The target was a DUF4325 domain-containing protein, or possibly a single domain of it, with this sequence: MKNIEISVAKDFSPAPGGRFKSQGDHSGEEFRDDILRPKLDIAIRENITLICNLDGCLGYPSSFLDESFGQLGREMKKKGIDILKYMTFISKDEPSLVENIQHYIRDN

Its binding site consisted mostly of loops, with a short stretch of helix. The binder was a nanobody (VHH) that began as: DVQLQESGGGLVQAGGSLRLSCAASGSISSLKAIGWWRQAPGKEREFVARISKSGKIKLADSVKGRFTISIDSAENTLALQMNRLKPEDTAVYYCFATLDDAYWGQGTQVTVSS

A model of the two together, with the target as the first chain:
């Protein structure tokens, strides 16, 4: 089974916004619900990897990361699933971003 | 909360230069990223340049070799030096910053006449 790749910049927005849809466009809530969760659900079901390419964005607000990757991590942990088993990241533009995202996923 | 104020826009002939500035209400060194976008009439905003907290610079392909982005820590300002300007560089230029949220300035007009 072929791994799934998404690009935040190309598949969602090069300008990630804040935390909630109510606060503006391209929020972490929107990314989580519309892009990330559906693709992660497939990756878990098929036992394959979701490859998240983070390059091409102007920057990632901490509220965006916490509400998208962080909240999804918390939701799936309640189901006994470590989402990092099913995700890898590409971040050539800002390598430290990967460690930051892993922190949001693991820090409840 | 980060407030951003652009300045330095104006009218310039093709081949000329302009320097834009963006003043931030908080310390620029604490931001995750700060940079520039632009929007030409009838077009969507497009990325121009940014500096990350680690100092890593990214420029759009269309401006590489012509534009330089920098931070003046003493003045707490972001600058965009625009050289060899072309009519297609005509746009409203917006300062943006990333921290806990995404923040945008109100924009400054740059017009490049042929």
């Amino acid at each position: 089974m072929k791994n799934i790749e998404i690009s935040v910049a190309k598949d969602f927005s090069p300008a990630p916004g804040g935390r909630f849809k109510s606060q503006g466009d391209h929020s972490g809530e929107e990314f989580r619900d519309d892009i990330l969760r559906p693709k992660l659900d497939i990756a878990i079901r098929e036992n394959i990897t979701l490859i998240c390419n983070l390059d091409g964005c102007l920057g990632y607000p901490s509220s965006f990361l916490d509400e998208s990757f962080g909240q999804l991590g918390r939701e799936m942990k309640k189901k006994g699933i470590d989402i990092l088993k099913y995700m890898t990241f590409i971040s050539k533009d800002e390598p430290s971003l990967v460690e930051n995202i892993q922190h949001y996923i693991r820090d409840n | 909360d980060v407030q951003l104020q652009e300045s330095g826009g104006g009218l310039v002939q093709a081949g000329g230069s302009l320097r834009l500035s963006c003043a931030a209400s908080g310390s620029i060194s604490s931001l995750k990223a700060i940079g520039w976008w632009r929007q030409a009439p009838g077009k969507e905003r497009e990325f121009v340049a940014r500096i990350s907290k680690s100092g890593k610079i990214k420029l759009a392909d269309s401006v590489k070799g012509r534009f330089t982005i920098s931070i003046d820590s003493a003045e707490n300002t972001l600058a965009l030096q625009m050289n060899r300007l072309k009519p297609e560089d005509t746009a409203v230029y917006y300062c943006f910053a990333t921290l806990d949220d995404a923040y945008w300035g109100q924009g400054t007009q740059v017009t490049v006449s042929s």

Numbering runs sequentially along each chain, without an antibody scheme. The site took in the target's loop segments A15 to G18, G56 to P61 and K92 to E94, and its helical residues S62, S63 and L65. At the outset, the nanobody's CDR3 lay along target residues L58 to S63 and reached G18, its CDR2 met E94, and its framework residue W37 rested on A15 and L58.

Nothing here was measured: the structures were predicted, and every statement about binding was inferred from them. Each step made one mutation in the working design, the best design up to that point.

## Step 1: D100Y

Predicted affinity decreased with D100Y in CDR3. The aspartate had used its backbone to hydrogen-bond to the target's S63, whereas the tyrosine variant could not be placed reliably on the target. Tyrosine offers the same backbone groups, so its bulky ring may have kept them from reaching their partner.

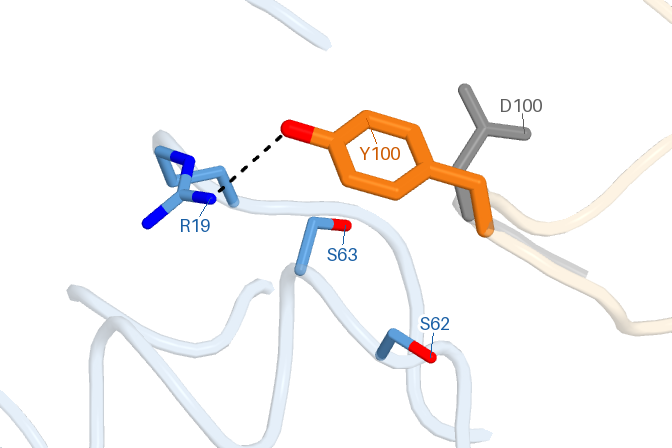
D100Y beside target residues R19, S62 and S63, with the old side chain in gray, the new one in orange and the target's residues in blue. Here and below, any dashes link polar atoms that lie close in one sampled model; the text goes by what most predictions agree on, which may be fewer bonds.

## Step 2: S54A

The CDR2 mutation S54A left predicted affinity about the same and was not kept. Serine had formed a hydrogen bond with the target's E94, and alanine made no lasting contact. The bond apparently added little on its own, as often happens when water can satisfy the same polar groups.

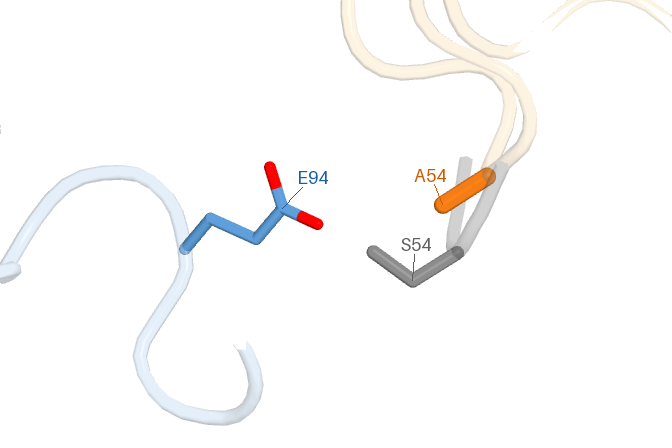
S54A near the target's E94.

## Step 3: D100T

With D100T, predicted affinity was essentially unchanged, and the working design retained aspartate. Threonine preserved the backbone hydrogen bonding to the target's S63. The negative charge therefore seemed dispensable, which made size or shape the likelier explanation for the earlier tyrosine result.

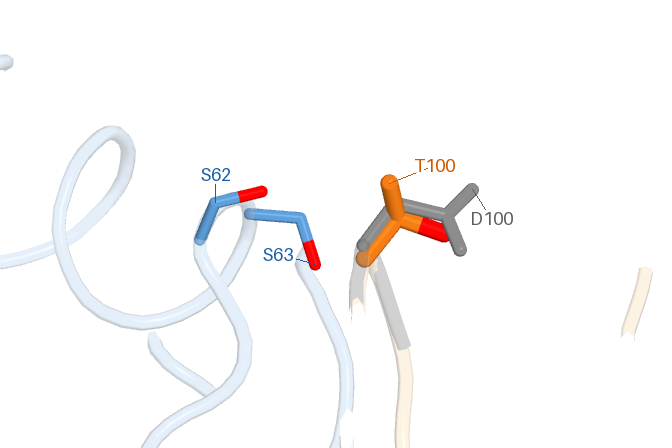
D100T next to S62 and S63 of the target.

## Step 4: F96V

F96V, in CDR3, decreased predicted affinity. The phenylalanine ring had lain against the target's L58, and with valine no dependable binding arrangement emerged. Valine is also hydrophobic, but it was probably too short to cover the leucine as the ring had.

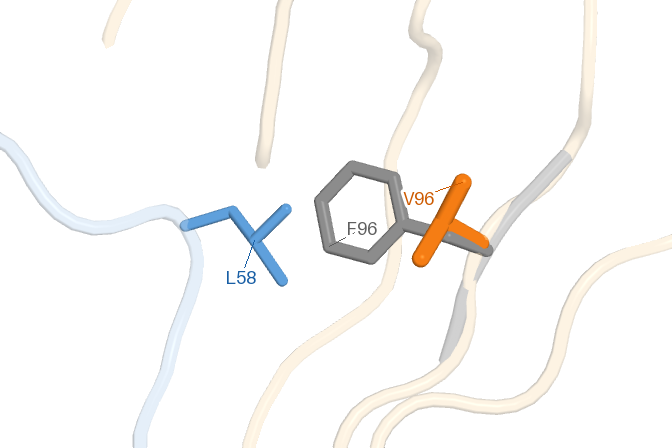
F96V and the target's L58, with the variant laid onto the earlier design's pose.

## Step 5: S52A

Predicted affinity held steady after S52A in CDR2, and the mutation was set aside. Removing the hydroxyl removed a hydrogen bond to the target's E94, with no stable contact in its place. Binder residues S52 and S54 thus each seemed expendable alone, perhaps because the other remained; they were never removed together.

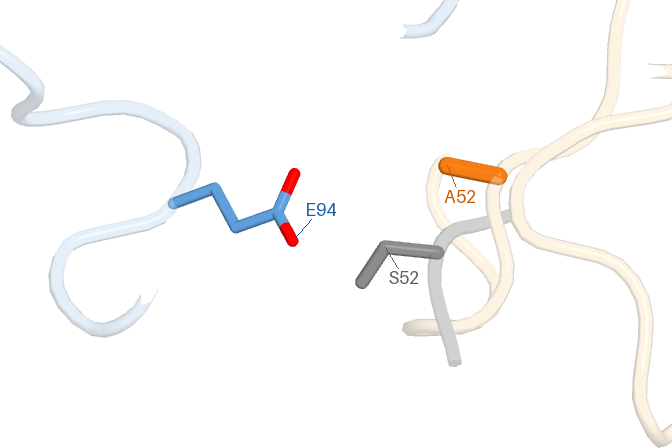
S52A shown with E94 of the target.

## Step 6: D101Y

A decrease in predicted affinity followed D101Y in CDR3. Aspartate had hydrogen-bonded to the backbone of the target's G18, while the variant's position on the target was uncertain. A compact carboxylate is well suited to a backbone NH group, and a large aromatic ring may not have fitted the same space.

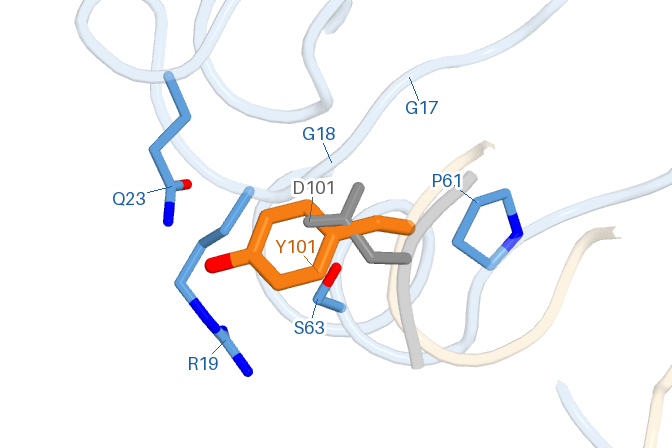
D101Y superimposed on the earlier design's pose, among target residues including G18, R19, P61 and S63.

## Step 7: R50Y

R50Y in CDR2 made no appreciable difference to predicted affinity, so arginine stayed. It had only grazed the target's C57 and L58, whereas tyrosine settled against L58. The contacts did not explain why this closer packing brought no benefit.

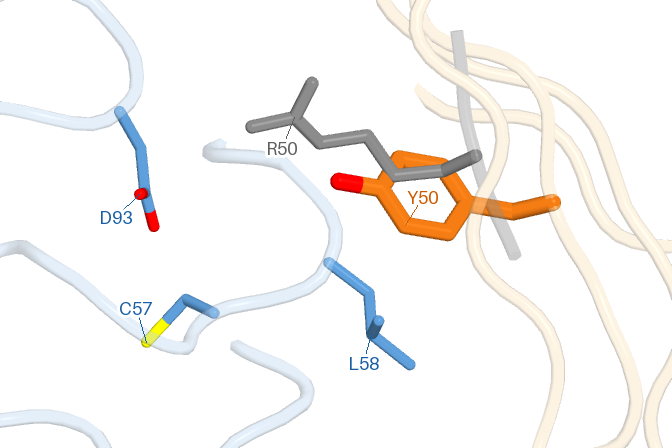
R50Y with target residues C57, L58 and D93.

## Step 8: D101V

Predicted affinity decreased when D101V was introduced. Aspartate had bonded to the backbone of the target's G18, but the valine variant had no well-defined binding mode. Since a small and a large replacement had both fared poorly, the loss of aspartate's polar chemistry, or of its influence on loop shape, seemed a better explanation than bulk alone.

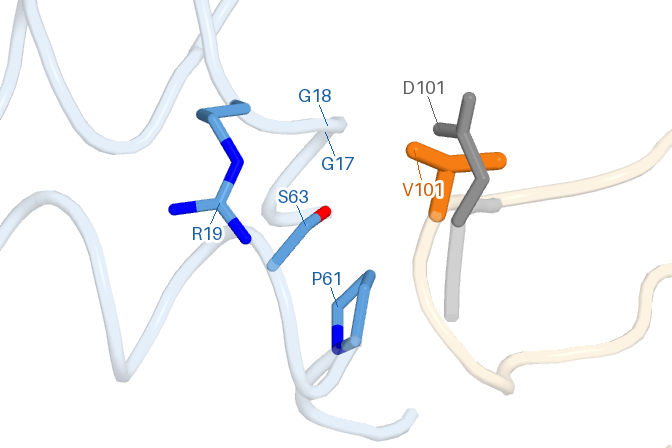
D101V overlaid on the earlier design's pose, near the target's G17, G18, R19, P61 and S63.

## Step 9: T98I

T98I in CDR3 produced a large increase in predicted affinity, and the variant became the working design. Like threonine, isoleucine lay against the target's G59, Y60 and P61. Exchanging a hydroxyl for hydrocarbon probably suited this largely nonpolar surface, where a buried polar group would lose its water with little compensation. The binder's R50 also gained a hydrogen bond to the backbone of target L58, which may have contributed.

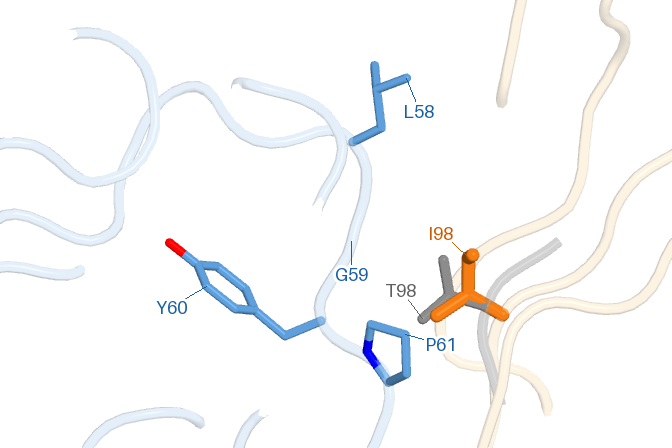
T98I against the target's L58, G59, Y60 and P61.

## Step 10: I98V

Shortening the new side chain by I98V left predicted affinity roughly level, and isoleucine was retained. Valine covered the same target residues, G59, Y60 and P61. Because valine has nearly the shape of threonine yet performed like isoleucine, nonpolar character appeared to matter more here than length.

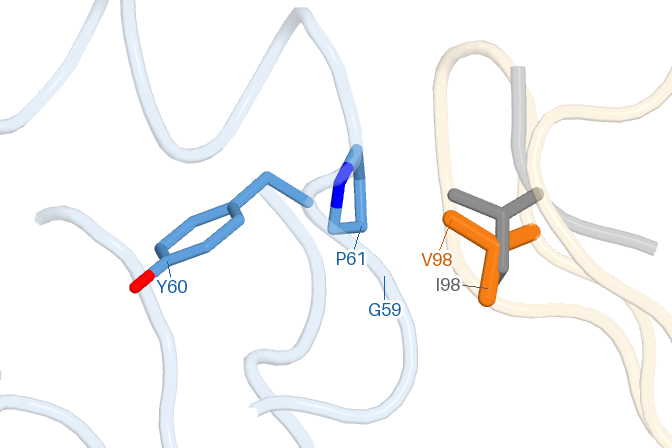
I98V beside target residues G59, Y60 and P61.

## Step 11: K58M

Predicted affinity increased with K58M in the binder's CDR2, and the mutation was carried forward. Lysine had hydrogen-bonded to the backbone of the target's G56; methionine rested against that glycine instead. An uncharged chain may have been less costly to withdraw from water. Nearby contacts shifted too, as binder S52 recovered its bond to target E94 and binder K56 lost one to the backbone of target D93.

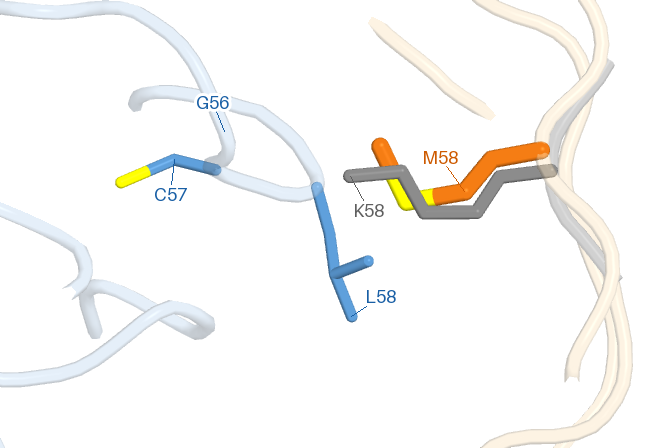
The binder's K58M mutation near the target's G56, C57 and L58.

## Step 12: S52Y

S52Y decreased predicted affinity. Serine's hydrogen bond to the target's E94 gave way to tyrosine packing against D93 and E94. Elsewhere, binder S54 lost its bond to E94, binder W37 left target A15, and binder K56 traded its packing against D93 for a bond to that residue's backbone.

Contacts gained between binder M58 and target D93, and between binder D101 and target G18, did not compensate. Since alanine had been tolerated at position 52, crowding by the ring was a likelier cause than the missing serine bond.

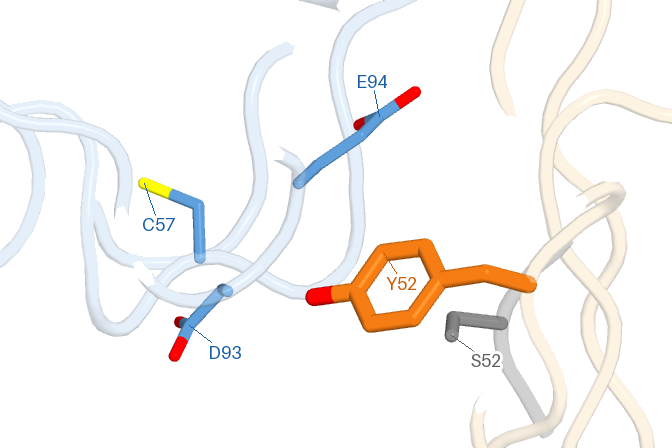
S52Y with C57, D93 and E94 of the target.

## Step 13: L99F

The CDR3 mutation L99F brought a decrease in predicted affinity. Both residues made the same main-chain hydrogen bond with the target's S62. However, binder K32 lost its bond to the backbone of target Y60, and binder W37 lost contact with target A15. The ring may have acted indirectly, by altering how the nanobody sat on the site.

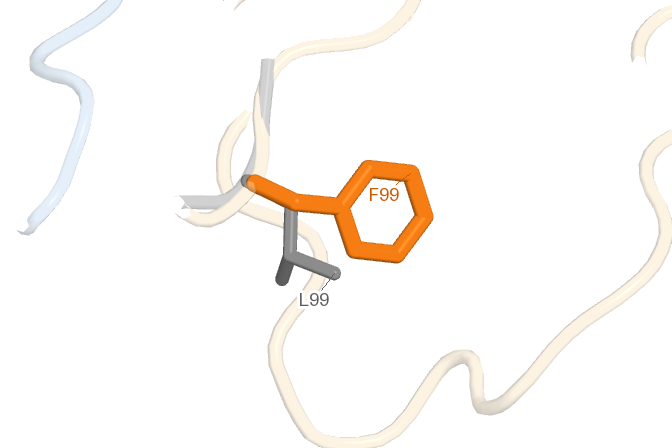
L99F, with no target residue near enough to be drawn.

## Step 14: K56Y

Predicted affinity decreased sharply with K56Y in CDR2. Lysine had both lain against the target's D93 and formed a salt bridge with it, and tyrosine preserved only the packing. This suggested that the value of the position lay in pairing a positive charge with the target's acidic loop.

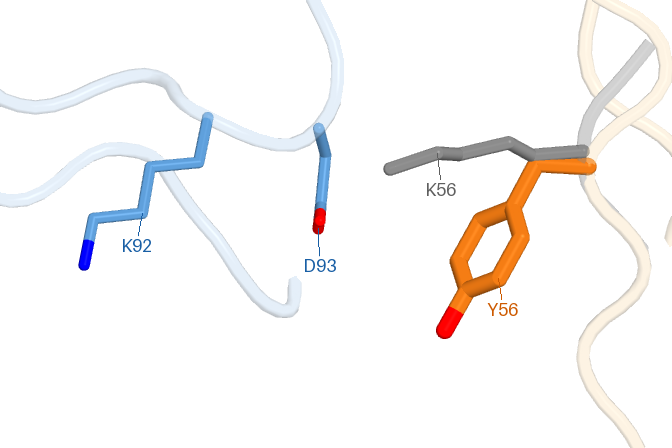
K56Y next to the target's K92 and D93.

## Step 15: A102N

A102N in CDR3 greatly increased predicted affinity and joined the working design. Alanine had made only marginal contact with the target's P61, whereas asparagine hydrogen-bonded to the backbone of target P16. The longer, polar side chain probably gave CDR3 a useful anchor on a loop that a methyl group could not engage.

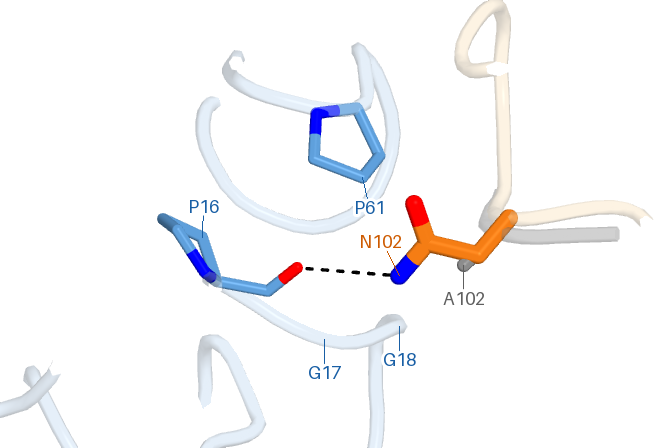
A102N among target residues P16, G17, G18 and P61.

## Step 16: I98E

A large decrease in predicted affinity came with I98E. Isoleucine had been nestled against the target's L58, G59 and P61, and the glutamate variant yielded no trustworthy model of the complex. Burying a charge on this surface was probably costly, consistent with the advantage of isoleucine and valine over threonine.

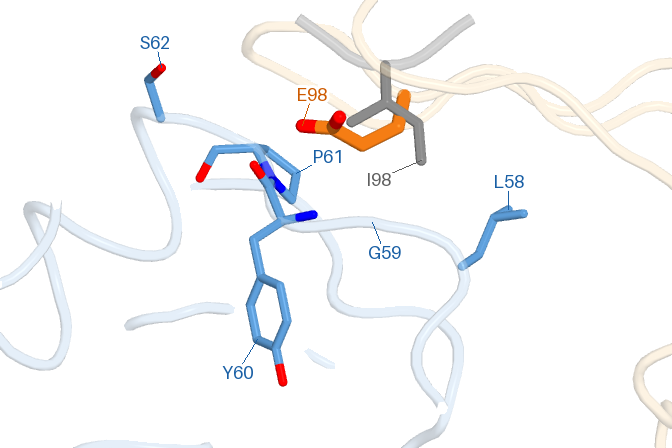
I98E along the target segment from L58 to S62.

## Step 17: K32R

After K32R in CDR1, predicted affinity stayed much as it was, and lysine remained in the working design. Arginine maintained the hydrogen bond to the backbone of the target's Y60 and added one to the target's N100. The extra bond may have done no more than repay the cost of immobilizing a flexible, well-hydrated side chain.

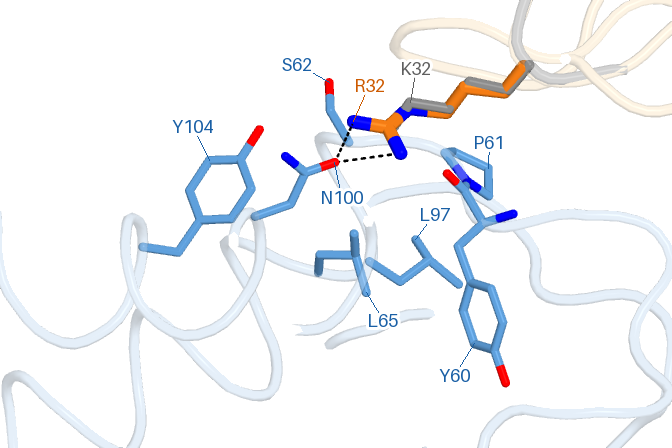
K32R with nearby target residues, including Y60, L65 and N100.

## Step 18: D100Q

The binder mutation D100Q had little effect on predicted affinity and was not adopted. Glutamine kept the backbone bonding to the target's S63 and added a main-chain bond with S62, while binder D101 gained a bond to S63. The contacts did not reveal why these additions were neutral. As with threonine, the position seemed to work chiefly through its backbone.

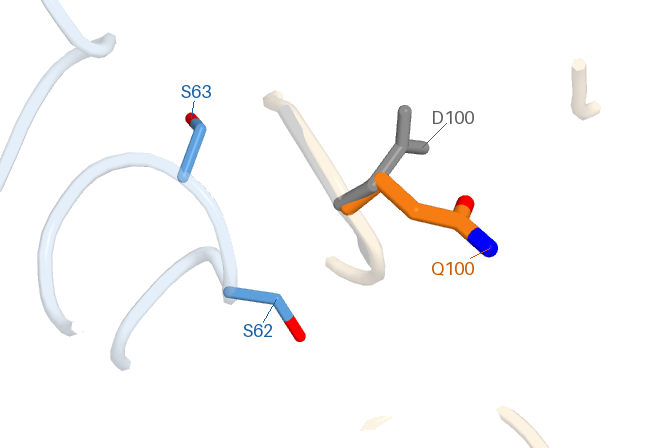
D100Q beside the target's S62 and S63.

## The final design and what the target favored

The best design overall carried K58M/T98I/A102N. Its predicted affinity was far higher than that of the starting nanobody, and its interface was modelled with confidence. Its sequence was: DVQLQESGGGLVQAGGSLRLSCAASGSISSLKAIGWWRQAPGKEREFVARISKSGKIMLADSVKGRFTISIDSAENTLALQMNRLKPEDTAVYYCFAILDDNYWGQGTQVTVSS

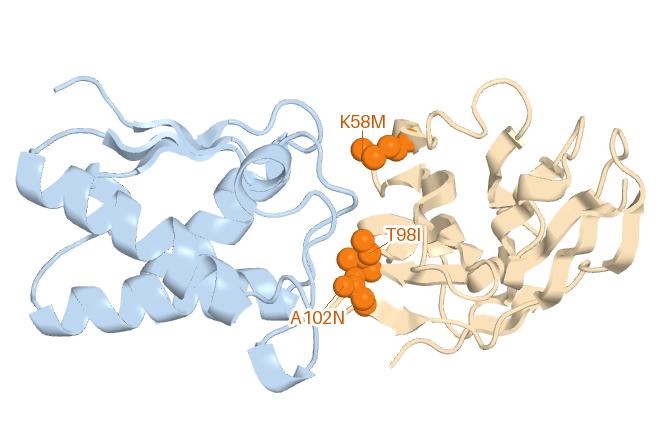
The whole final complex, with the target in pale blue, the binder in pale orange and the side chains changed by K58M/T98I/A102N as orange spheres.

The predictions favored a nonpolar core over the target's L58 to P61. Binder residues W37, F47, R50 and F96 gathered around L58, with phenylalanine preferred to valine at position 96. Position 98 called for a branched hydrocarbon, either isoleucine or valine, and methionine was preferred to lysine at binder position 58.

Around that core, they favored particular polar partners on the binder: a positive K56 opposite target D93, and N102 bonded to the backbone of target P16. Aspartate was also preferred at position 101, although its bond to target G18 was not among the final contacts. Binder positions 99 and 100 held target S62 and S63 through the main chain, with leucine favored at the first and aspartate, threonine or glutamine acceptable at the second. There was also room for arginine at position 32, tyrosine at 50, and alanine at either 52 or 54.

The predictions argued against a polar or acidic residue at position 98, a shortened side chain at 96, loss of the lysine at 56 or the aspartate at 101, and bulky aromatic rings at 52, 99 or 100. Extra contacts alone did not ensure an increase in predicted affinity, which appeared to depend more on matching each side chain to the surface it faced.